Client: A phenylalanine sits at the heart of the site on my target, a DUF86 domain-containing protein from an unclassified Pseudanabaena. My starting design is a 68-residue minibinder.

Target: MKEINPEVVRRKLDEILDYINDLKSFEMLSLEEFLSERYRQFTIERIMELIVQAAIDINRYLLKKKGVNPSSLSSYKTFVEIGNLGIITESLAEVIKQSIDTRNALAHRYDDISPEEVFEEIADILEKYPIYARQVSTFLESLDENPEESI

Starting binder: SLLRFFREYLDEEEEEEVLEVFDEGLKEQRKNGLTIDEMIEFLKEKAEKLPNSNAKEVMEEFVRLIKQ

Predicted structure:
Amino acid sequence: MKEINPEVVRRKLDEILDYINDLKSFEMLSLEEFLSERYRQFTIERIMELIVQAAIDINRYLLKKKGVNPSSLSSYKTFVEIGNLGIITESLAEVIKQSIDTRNALAHRYDDISPEEVFEEIADILEKYPIYARQVSTFLESLDENPEESI
Amino acid sequence: SLLRFFREYLDEEEEEEVLEVFDEGLKEQRKNGLTIDEMIEFLKEKAEKLPNSNAKEVMEEFVRLIKQ
């Protein structure tokens, strides 16, 4: 697409990396410590939601630039499609798309996620989202070397 | 979850306003290392300027909750 701007995506990736680092500060927390403080619970929940949402936004931006109509896709399918396009590996797409269930439970008025479930998801996000960011970053580097792909 | 607290009392636009304030606080904490008390003061100052009275009230209740 003639309007792929890698800097827009890199800025959003930087946000994801910043939030990943914020979340890492809670990595050594015990479940008991997590359950004892409401500010910490809310902070972790919001950081997790922000990470997953930023990745969805990147997915939709890239799909649109690749000629796929992103408004016709669920957030779940955006991960599948960027895997099909080779922007991230299909093996990563298969596992990381499960984060949509977590994000939906955090974001939607009718779904709920227990504090114990939130706590369990910290490690999963910290494992998968750095890999996502690296793969998307690698894709962006290929655009700088092959500018025809950005068209 | 505690994010459900906001969502039970706010519509989508009100929630967006409140969460934007909270997200600014997270960024400020990252840069300057805000204590809980400093974060509470940040949230109070920003809530005073919220144009929606319901969003302001829910944010003020949230601040009381996290102070406990």
């Amino acid at each position: 697409m003639k309007e792929i701007n890698p800097e827009v995506v890199r800025r959003k990736l930087d946000e994801i990396l910043d939030y990943i680092n914020d979340l890492k500060s809670f990595e050594m927390l015990s479940l008991e410590e997590f359950l004892s403080e409401r500010y910490r619970q809310f902070t972790i929940e919001r950081i997790m939601e922000l990470i997953v949402q930023a990745a969805i936004d990147i997915n939709r931006y890239l799909l649109k630039k690749k000629g796929v109509n992103p408004s016709s896709l669920s957030s779940y399918k955006t991960f599948v499609e960027i895997g099909n396009l080779g922007i991230i590996t299909e093996s990563l797409a298969e596992v990381i798309k499960q984060s949509i269930d977590t994000r939906n439970a955090l974001a939607h008025r009718y779904d709920d996620i227990s504090p114990e479930e939130v706590f369990e998801e910290i490690a999963d996000i910290l494992e998968k989202y750095p890999i996502y960011a690296r793969q998307v970053s690698t894709f962006l580097e290929s655009l700088d070397e092959n500018p025809e792909e950005s068209i | 979850s505690l994010l459900r607290f906001f969502r039970e009392y706010l519509d989508e636009e009100e929630e967006e306003e409140v969460l934007e304030v909270f997200d600014e606080g997270l960024k400020e904490q990252r840069k300057n290392g805000l204590t809980i008390d400093e974060m509470i003061e940040f949230l109070k100052e920003k809530a005073e300027k919220l144009p929606n009275s319901n969003a302001k009230e829910v944010m003020e209740e949230f601040v009381r909750l996290i102070k406990q």

Consultant: That is target Phe42, surrounded by binder Leu2, Leu3, Phe6, Phe22 and Phe62. Target Tyr39 offers another ring to pack against, while binder Arg7, Asp23 and Arg30 form salt bridges. All the structures and binding effects we discuss are computed, and none is measured.

Client: What does the trial of Ser1→Tyr with Arg30→Ile do?

Consultant: The predicted effect is strongly negative. Tyr1 trades a backbone hydrogen bond to target Asp112 for packing against Phe42 and Glu45, while binder Leu3 and Phe6 lose Phe42. Uncharged Ile30 cannot keep the salt bridges to target Asp18 and Asp22. The start remains the incumbent, the best design so far and the basis for the next trial.

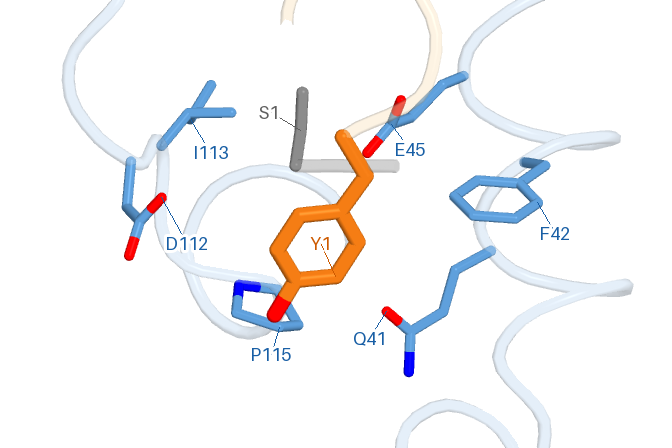
Ser1→Tyr near target Phe42, Glu45 and Asp112, with the old side chain gray, the new one orange and target residues blue. Only one of the repeated predictions is pictured each time, with dashes for its possible hydrogen bonds; the description keeps to bonds found in a majority of the models.

Client: And Arg30→Lys with Ile66→Trp?

Consultant: This pair is predicted to impair binding severely. Lys30 keeps both salt bridges, and Trp66 in helix 4 adds target Arg38, but binder Phe22 loses target Tyr39. The bulky indole may disturb neighbouring packing.

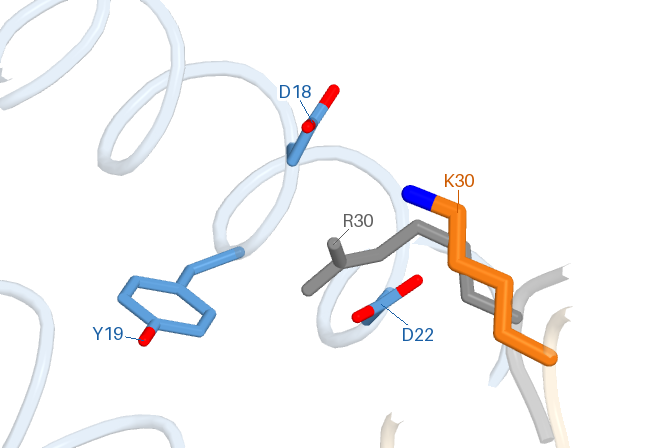
Arg30→Lys beside target Asp18, Tyr19 and Asp22.

Client: What about Leu2→Met, Arg4→Ala and Phe62→Met?

Consultant: Together they are predicted to improve binding, and all three carry forward. Both methionines keep target Phe42. Ala4 gives up target Asp111 and Asp112 for a backbone hydrogen bond with Leu106 and packing against Arg109. A small residue may seat helix 1 better, though no replacement can take sole credit.

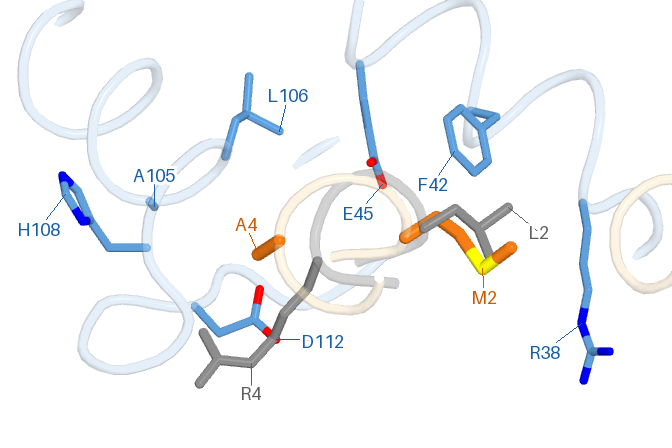
Leu2→Met and Arg4→Ala with target Arg38, Phe42, Leu106 and Asp112.

Client: How do Ala4→Gln and Leu26→His fare?

Consultant: They are predicted to diminish binding sharply. Gln4 hydrogen bonds to the target backbone at Ala105, Asp111 and Ile113. His26 leaves target Thr43 and Arg46 for Asp22 and Ile47. The new polar contacts may not repay the cost of shedding water and losing leucine's packing.

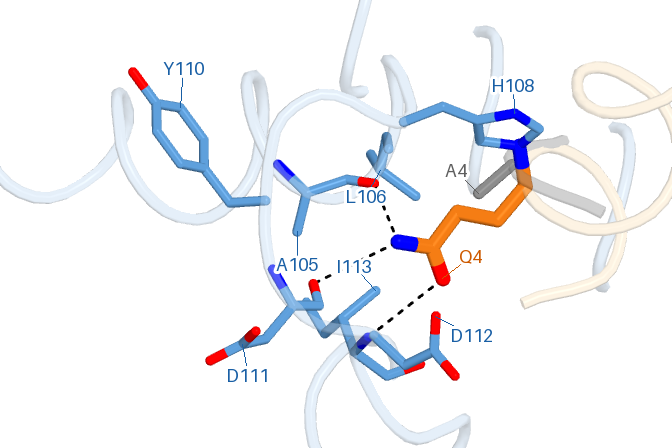
Ala4→Gln among target Ala105, Leu106, Asp111 and Ile113.

Client: Glu8→Asn with Ile66→Gln?

Consultant: Here the predicted effect is negative. Asn8 swaps a salt bridge with target Arg109 for a hydrogen bond to its backbone. Gln66 keeps target Tyr39 but loses Phe42, which suggests that an amide suits this aromatic patch poorly.

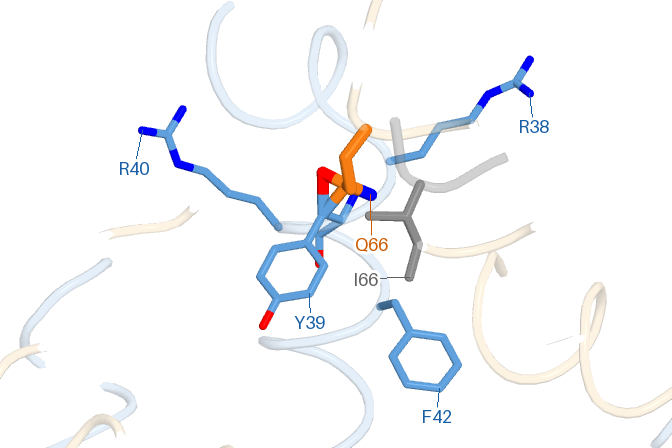
Ile66→Gln beside target Tyr39 and Phe42.

Client: What happens with Gln29→Arg and Ile66→Met?

Consultant: They are predicted to boost binding, and both join the incumbent. In helix 2, Gln29 hydrogen bonds to target Tyr39, whereas the longer arginine reaches Ser25 and lies against Phe26. Met66 preserves the packing with target Tyr39 and Phe42. Either replacement could supply the gain.

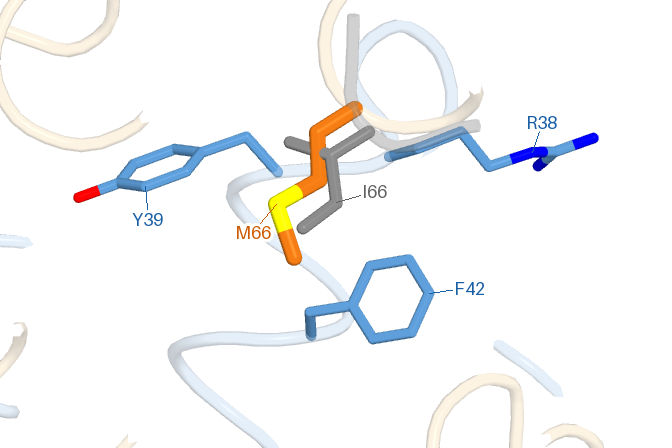
Ile66→Met with target Arg38, Tyr39 and Phe42.

Client: And Ala4→Glu with Lys27→Asn?

Consultant: The predicted effect is heavily negative. Glu4 still touches target His108 but brings a negative charge near Asp112, so repulsion is plausible. Asn27 loses only a glancing contact with target Tyr19.

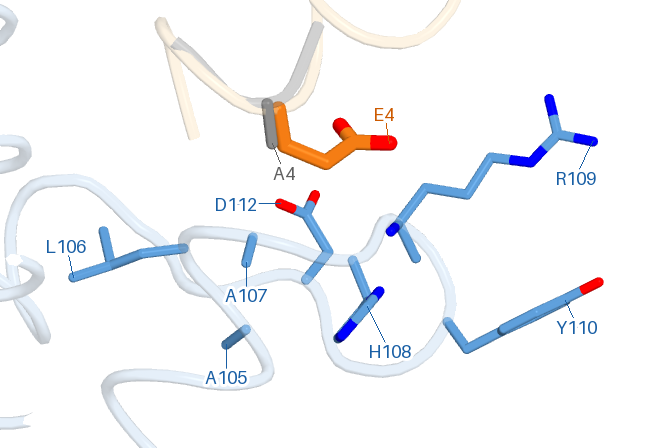
Ala4→Glu near target His108, Arg109 and Asp112.

Client: Suppose the trial is Arg7→Gly with Arg29→Lys.

Consultant: That is predicted to impair binding greatly, and the binder shifts position. Gly7 forfeits the salt bridge to target Glu49 and the packing against Ala107, and glycine may also loosen helix 1. Lys29 keeps neither target Ser25 nor Phe26.

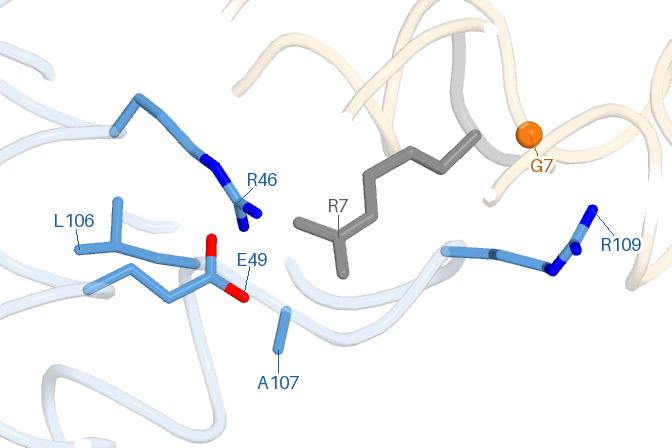
Arg7→Gly with target Arg46, Glu49, Ala107 and Arg109.

Client: Asp23→Pro and Leu65→Ser?

Consultant: These are predicted to diminish binding drastically, and the binder cannot be placed reliably. In the incumbent, Asp23 pairs with target Arg46 and touches Leu50, while Leu65 grazes target Arg38 and Phe42. Proline removes the charge and probably distorts helix 2, but the new contacts are unknown.

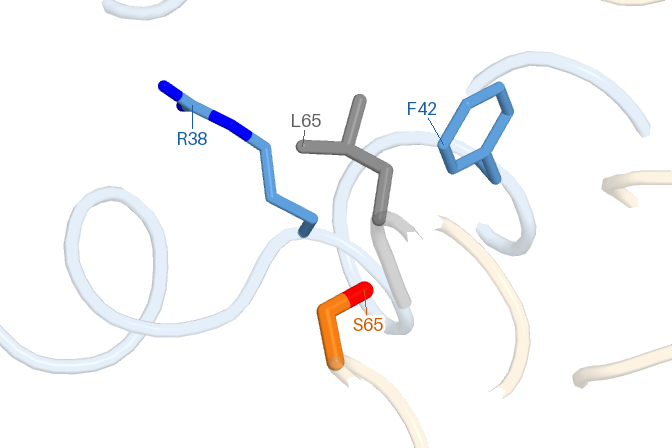
Leu65→Ser, laid onto the earlier design's pose, near target Arg38 and Phe42.

Client: What of Ile36→Pro with Lys46→Gln?

Consultant: The predicted effect is positive, so both are kept. Pro36 rests against target Tyr39 as isoleucine does, and binder position 46 has no lasting target contact either way. Proline is often comfortable near a helix's start, as here in helix 3, but the contacts do not explain the gain.

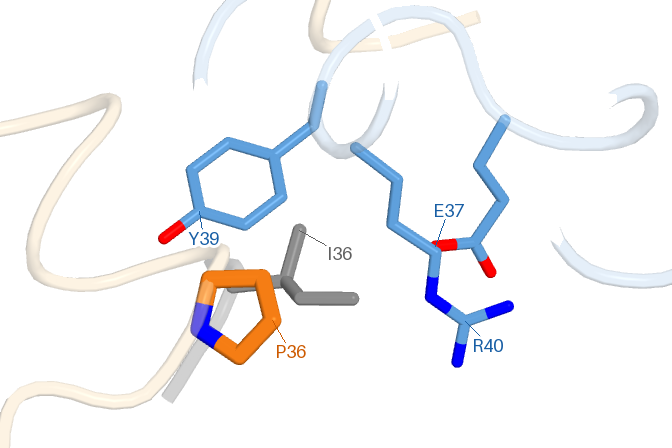
Ile36→Pro beside target Glu37, Tyr39 and Arg40.

Client: How about Leu3→Ile and Leu10→Glu?

Consultant: They are predicted to impair binding badly. Leu3 lies against target Phe42 and Arg46, with a backbone hydrogen bond to Glu45. Ile3 instead meets target Leu106 as the binder moves. Branching near the backbone may fit poorly here. Binder loop position 10 stays off the interface.

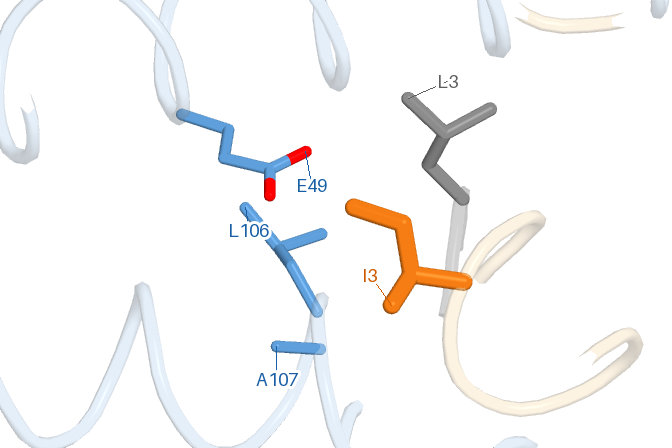
Leu3→Ile, with the old binder laid onto the new pose, near target Glu49, Leu106 and Ala107.

Client: And the reversions Met2→Leu and Gln46→Lys?

Consultant: The predicted effect is roughly neutral, and the incumbent stays. Leu2 matches methionine's contacts with target Arg38, Gln41, Phe42 and Glu45, and Lys46 makes no stable ones. This hints that neither position drives the earlier gains.

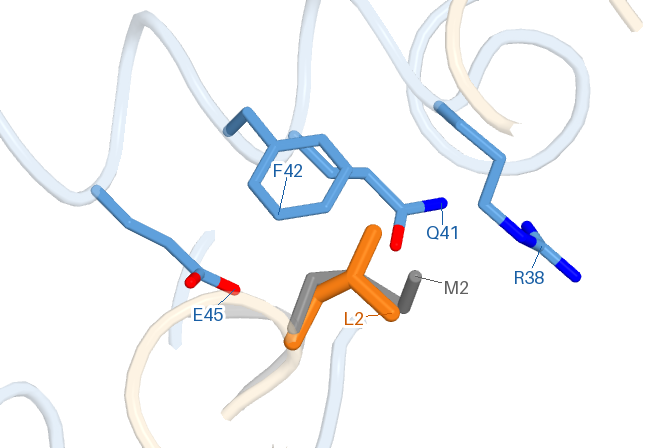
Met2→Leu with target Arg38, Gln41, Phe42 and Glu45.

Client: Leu3→Val with Arg29→Lys?

Consultant: This trial's predicted effect is strongly negative. The shorter Val3 keeps target Phe42 and Glu45 but misses Arg46. Lys29 only brushes target Ser25 and Tyr39, both hydrogen bonded by arginine in the incumbent, and loses Phe26. Charge alone may not substitute for arginine's flat, hydrogen-bonding tip.

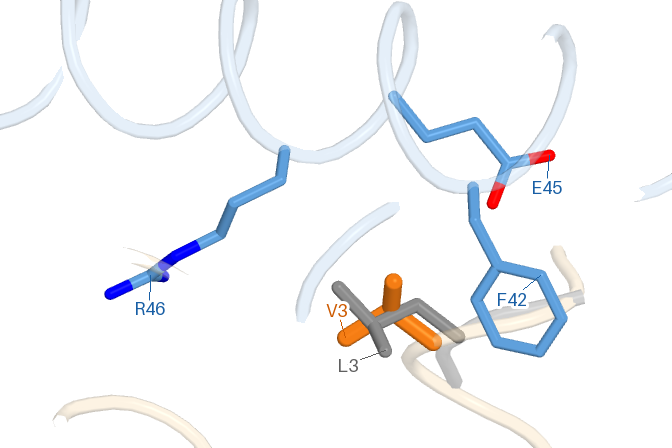
Leu3→Val beside target Phe42, Glu45 and Arg46.

Client: What do Met2→Phe, Leu10→Ala and Leu19→Gln do?

Consultant: They are predicted to diminish binding greatly, with no dependable arrangement of the complex. A rigid ring might not fit where Met2 meets target Arg38, Gln41 and Phe42, and glutamine might spoil Leu19's packing against target Arg46. Both ideas are conjecture. Leu10 has no stable target contact to lose.

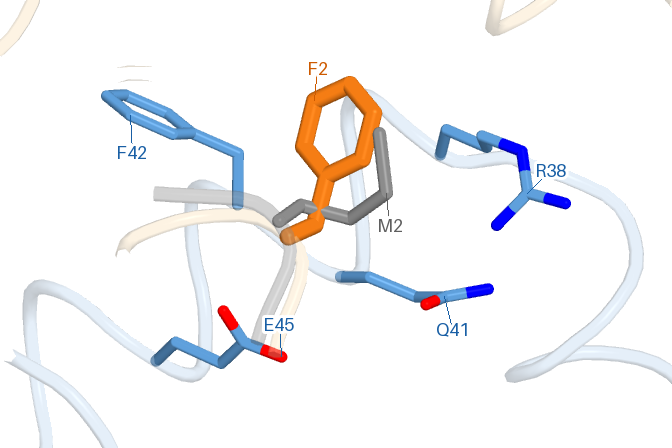
Met2→Phe with target Arg38, Gln41 and Phe42.

Client: Asp11→Asn and Arg29→Leu?

Consultant: The pair is predicted to impair binding. Leucine cannot make arginine's hydrogen bonds to target Ser25 and Tyr39, and it also loses Phe26. That seems the likelier cause, since binder loop position 11 stays clear of the target.

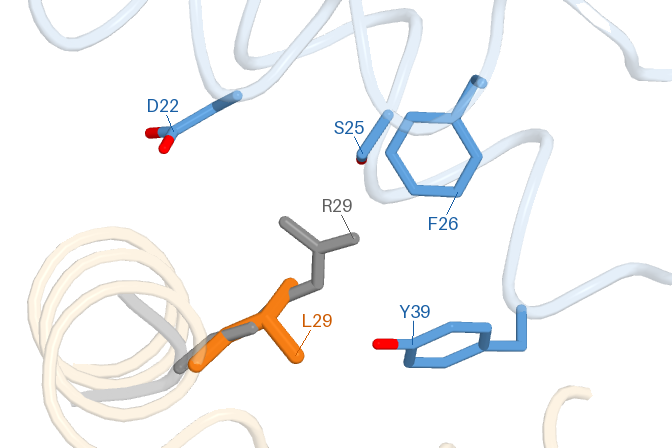
Arg29→Leu near target Ser25, Phe26 and Tyr39.

Client: What about Glu15→Ala with Met39→Val?

Consultant: The predicted effect is large and negative. Ala15 loses a faint contact with target Ala107, and Val39 still meets target Tyr39, which explains little. The cost may be indirect, as binder Ser1 and Arg29 lose hydrogen bonds to target Glu45 and Tyr39, respectively.

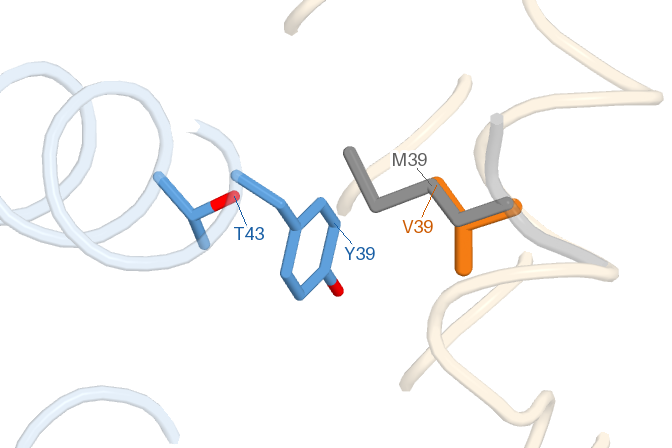
Met39→Val beside target Tyr39 and Thr43.

Client: And Leu10→Tyr with Phe22→Met?

Consultant: These are predicted to diminish binding steeply. Met22 retains target Phe42 and Thr43 but loses Arg46, so the broad ring may be needed to span that surface. Tyr10, like leucine, finds no stable partner on the target.

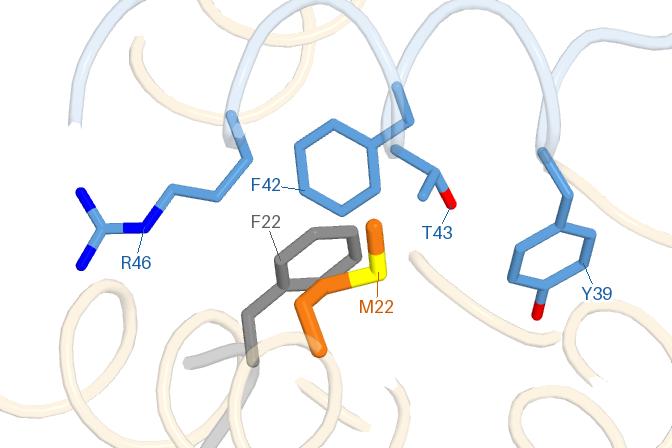
Phe22→Met with target Phe42, Thr43 and Arg46.

Client: How do Arg7→Gly, Met39→Phe and Met66→Leu fare?

Consultant: Their predicted effect is negative. Gly7 again loses the salt bridge to target Glu49. Phe39 keeps target Tyr39, and Leu66 holds both target rings while adding Arg38. That packing apparently fails to compensate.

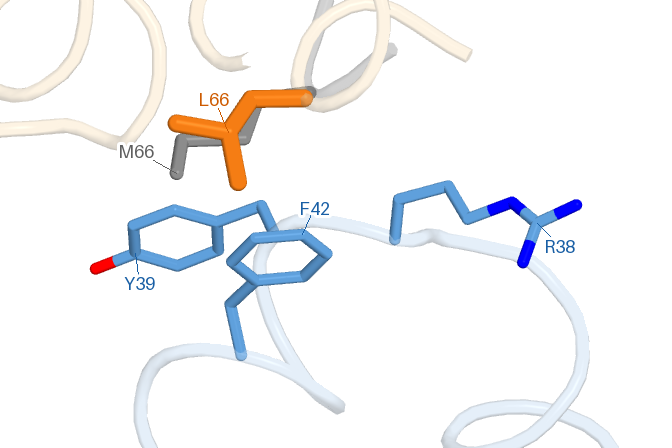
Met66→Leu beside target Arg38, Tyr39 and Phe42.

Client: Arg7→Asn with Arg29→Tyr?

Consultant: They are predicted to impair binding severely. Short, neutral Asn7 loses target Glu49 and just skims Ala107. Tyr29 grazes target Phe26 and Tyr39 without arginine's hydrogen bonds. Losing polar anchors on two helices probably accounts for it.

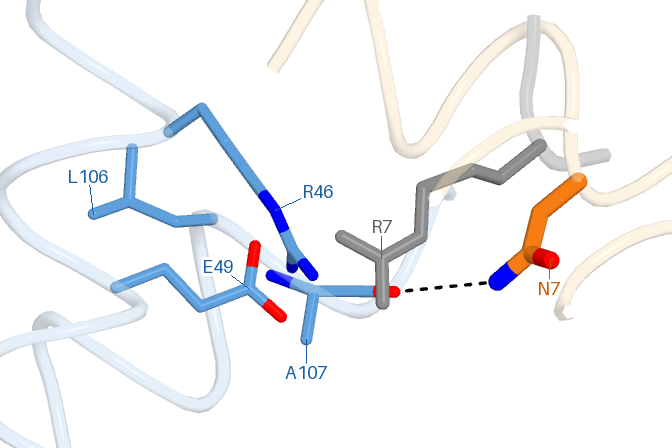
Arg7→Asn near target Arg46, Glu49 and Ala107.

Client: Which design is best overall?

Consultant: The incumbent carrying Leu2→Met, Arg4→Ala, Gln29→Arg, Ile36→Pro, Lys46→Gln, Phe62→Met and Ile66→Met. Together these are predicted to improve binding greatly over the start, and the interface is modelled with confidence.

Final binder: SMLAFFREYLDEEEEEEVLEVFDEGLKERRKNGLTPDEMIEFLKEQAEKLPNSNAKEVMEEMVRLMKQ

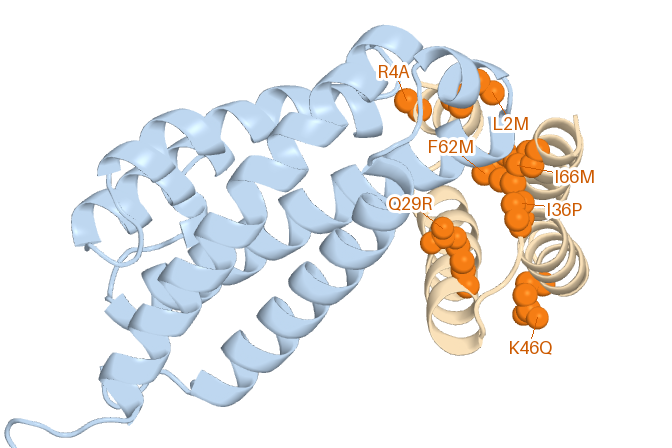
The final complex, with the target pale blue, the binder pale orange and side chains that differ from the start as orange spheres.

Client: So what does this target want from a binder?

Consultant: The predictions favor nonpolar cover for its two central rings. Binder Met2, Leu3, Phe6, Phe22, Met62 and Met66 surround target Phe42, while binder Pro36, Met39, Ile40 and Met66 meet target Tyr39. The preferred binder residues are methionine or leucine at position 2, leucine at 3, a small alanine at 4 and phenylalanine at 22.

Around that core, they favor matched polar partners: binder Arg7 with target Glu49, binder Asp23 with target Arg46, and binder Arg30 with target Asp18 and Asp22. Binder Arg29 reaches target Ser25, Phe26 and Tyr39.

They disfavor removing those anchors, isoleucine or valine at binder position 3, glutamine or glutamate at 4, proline within helix 2, and tryptophan or glutamine at 66. Since every trial combines replacements, each preference for a single position remains an inference.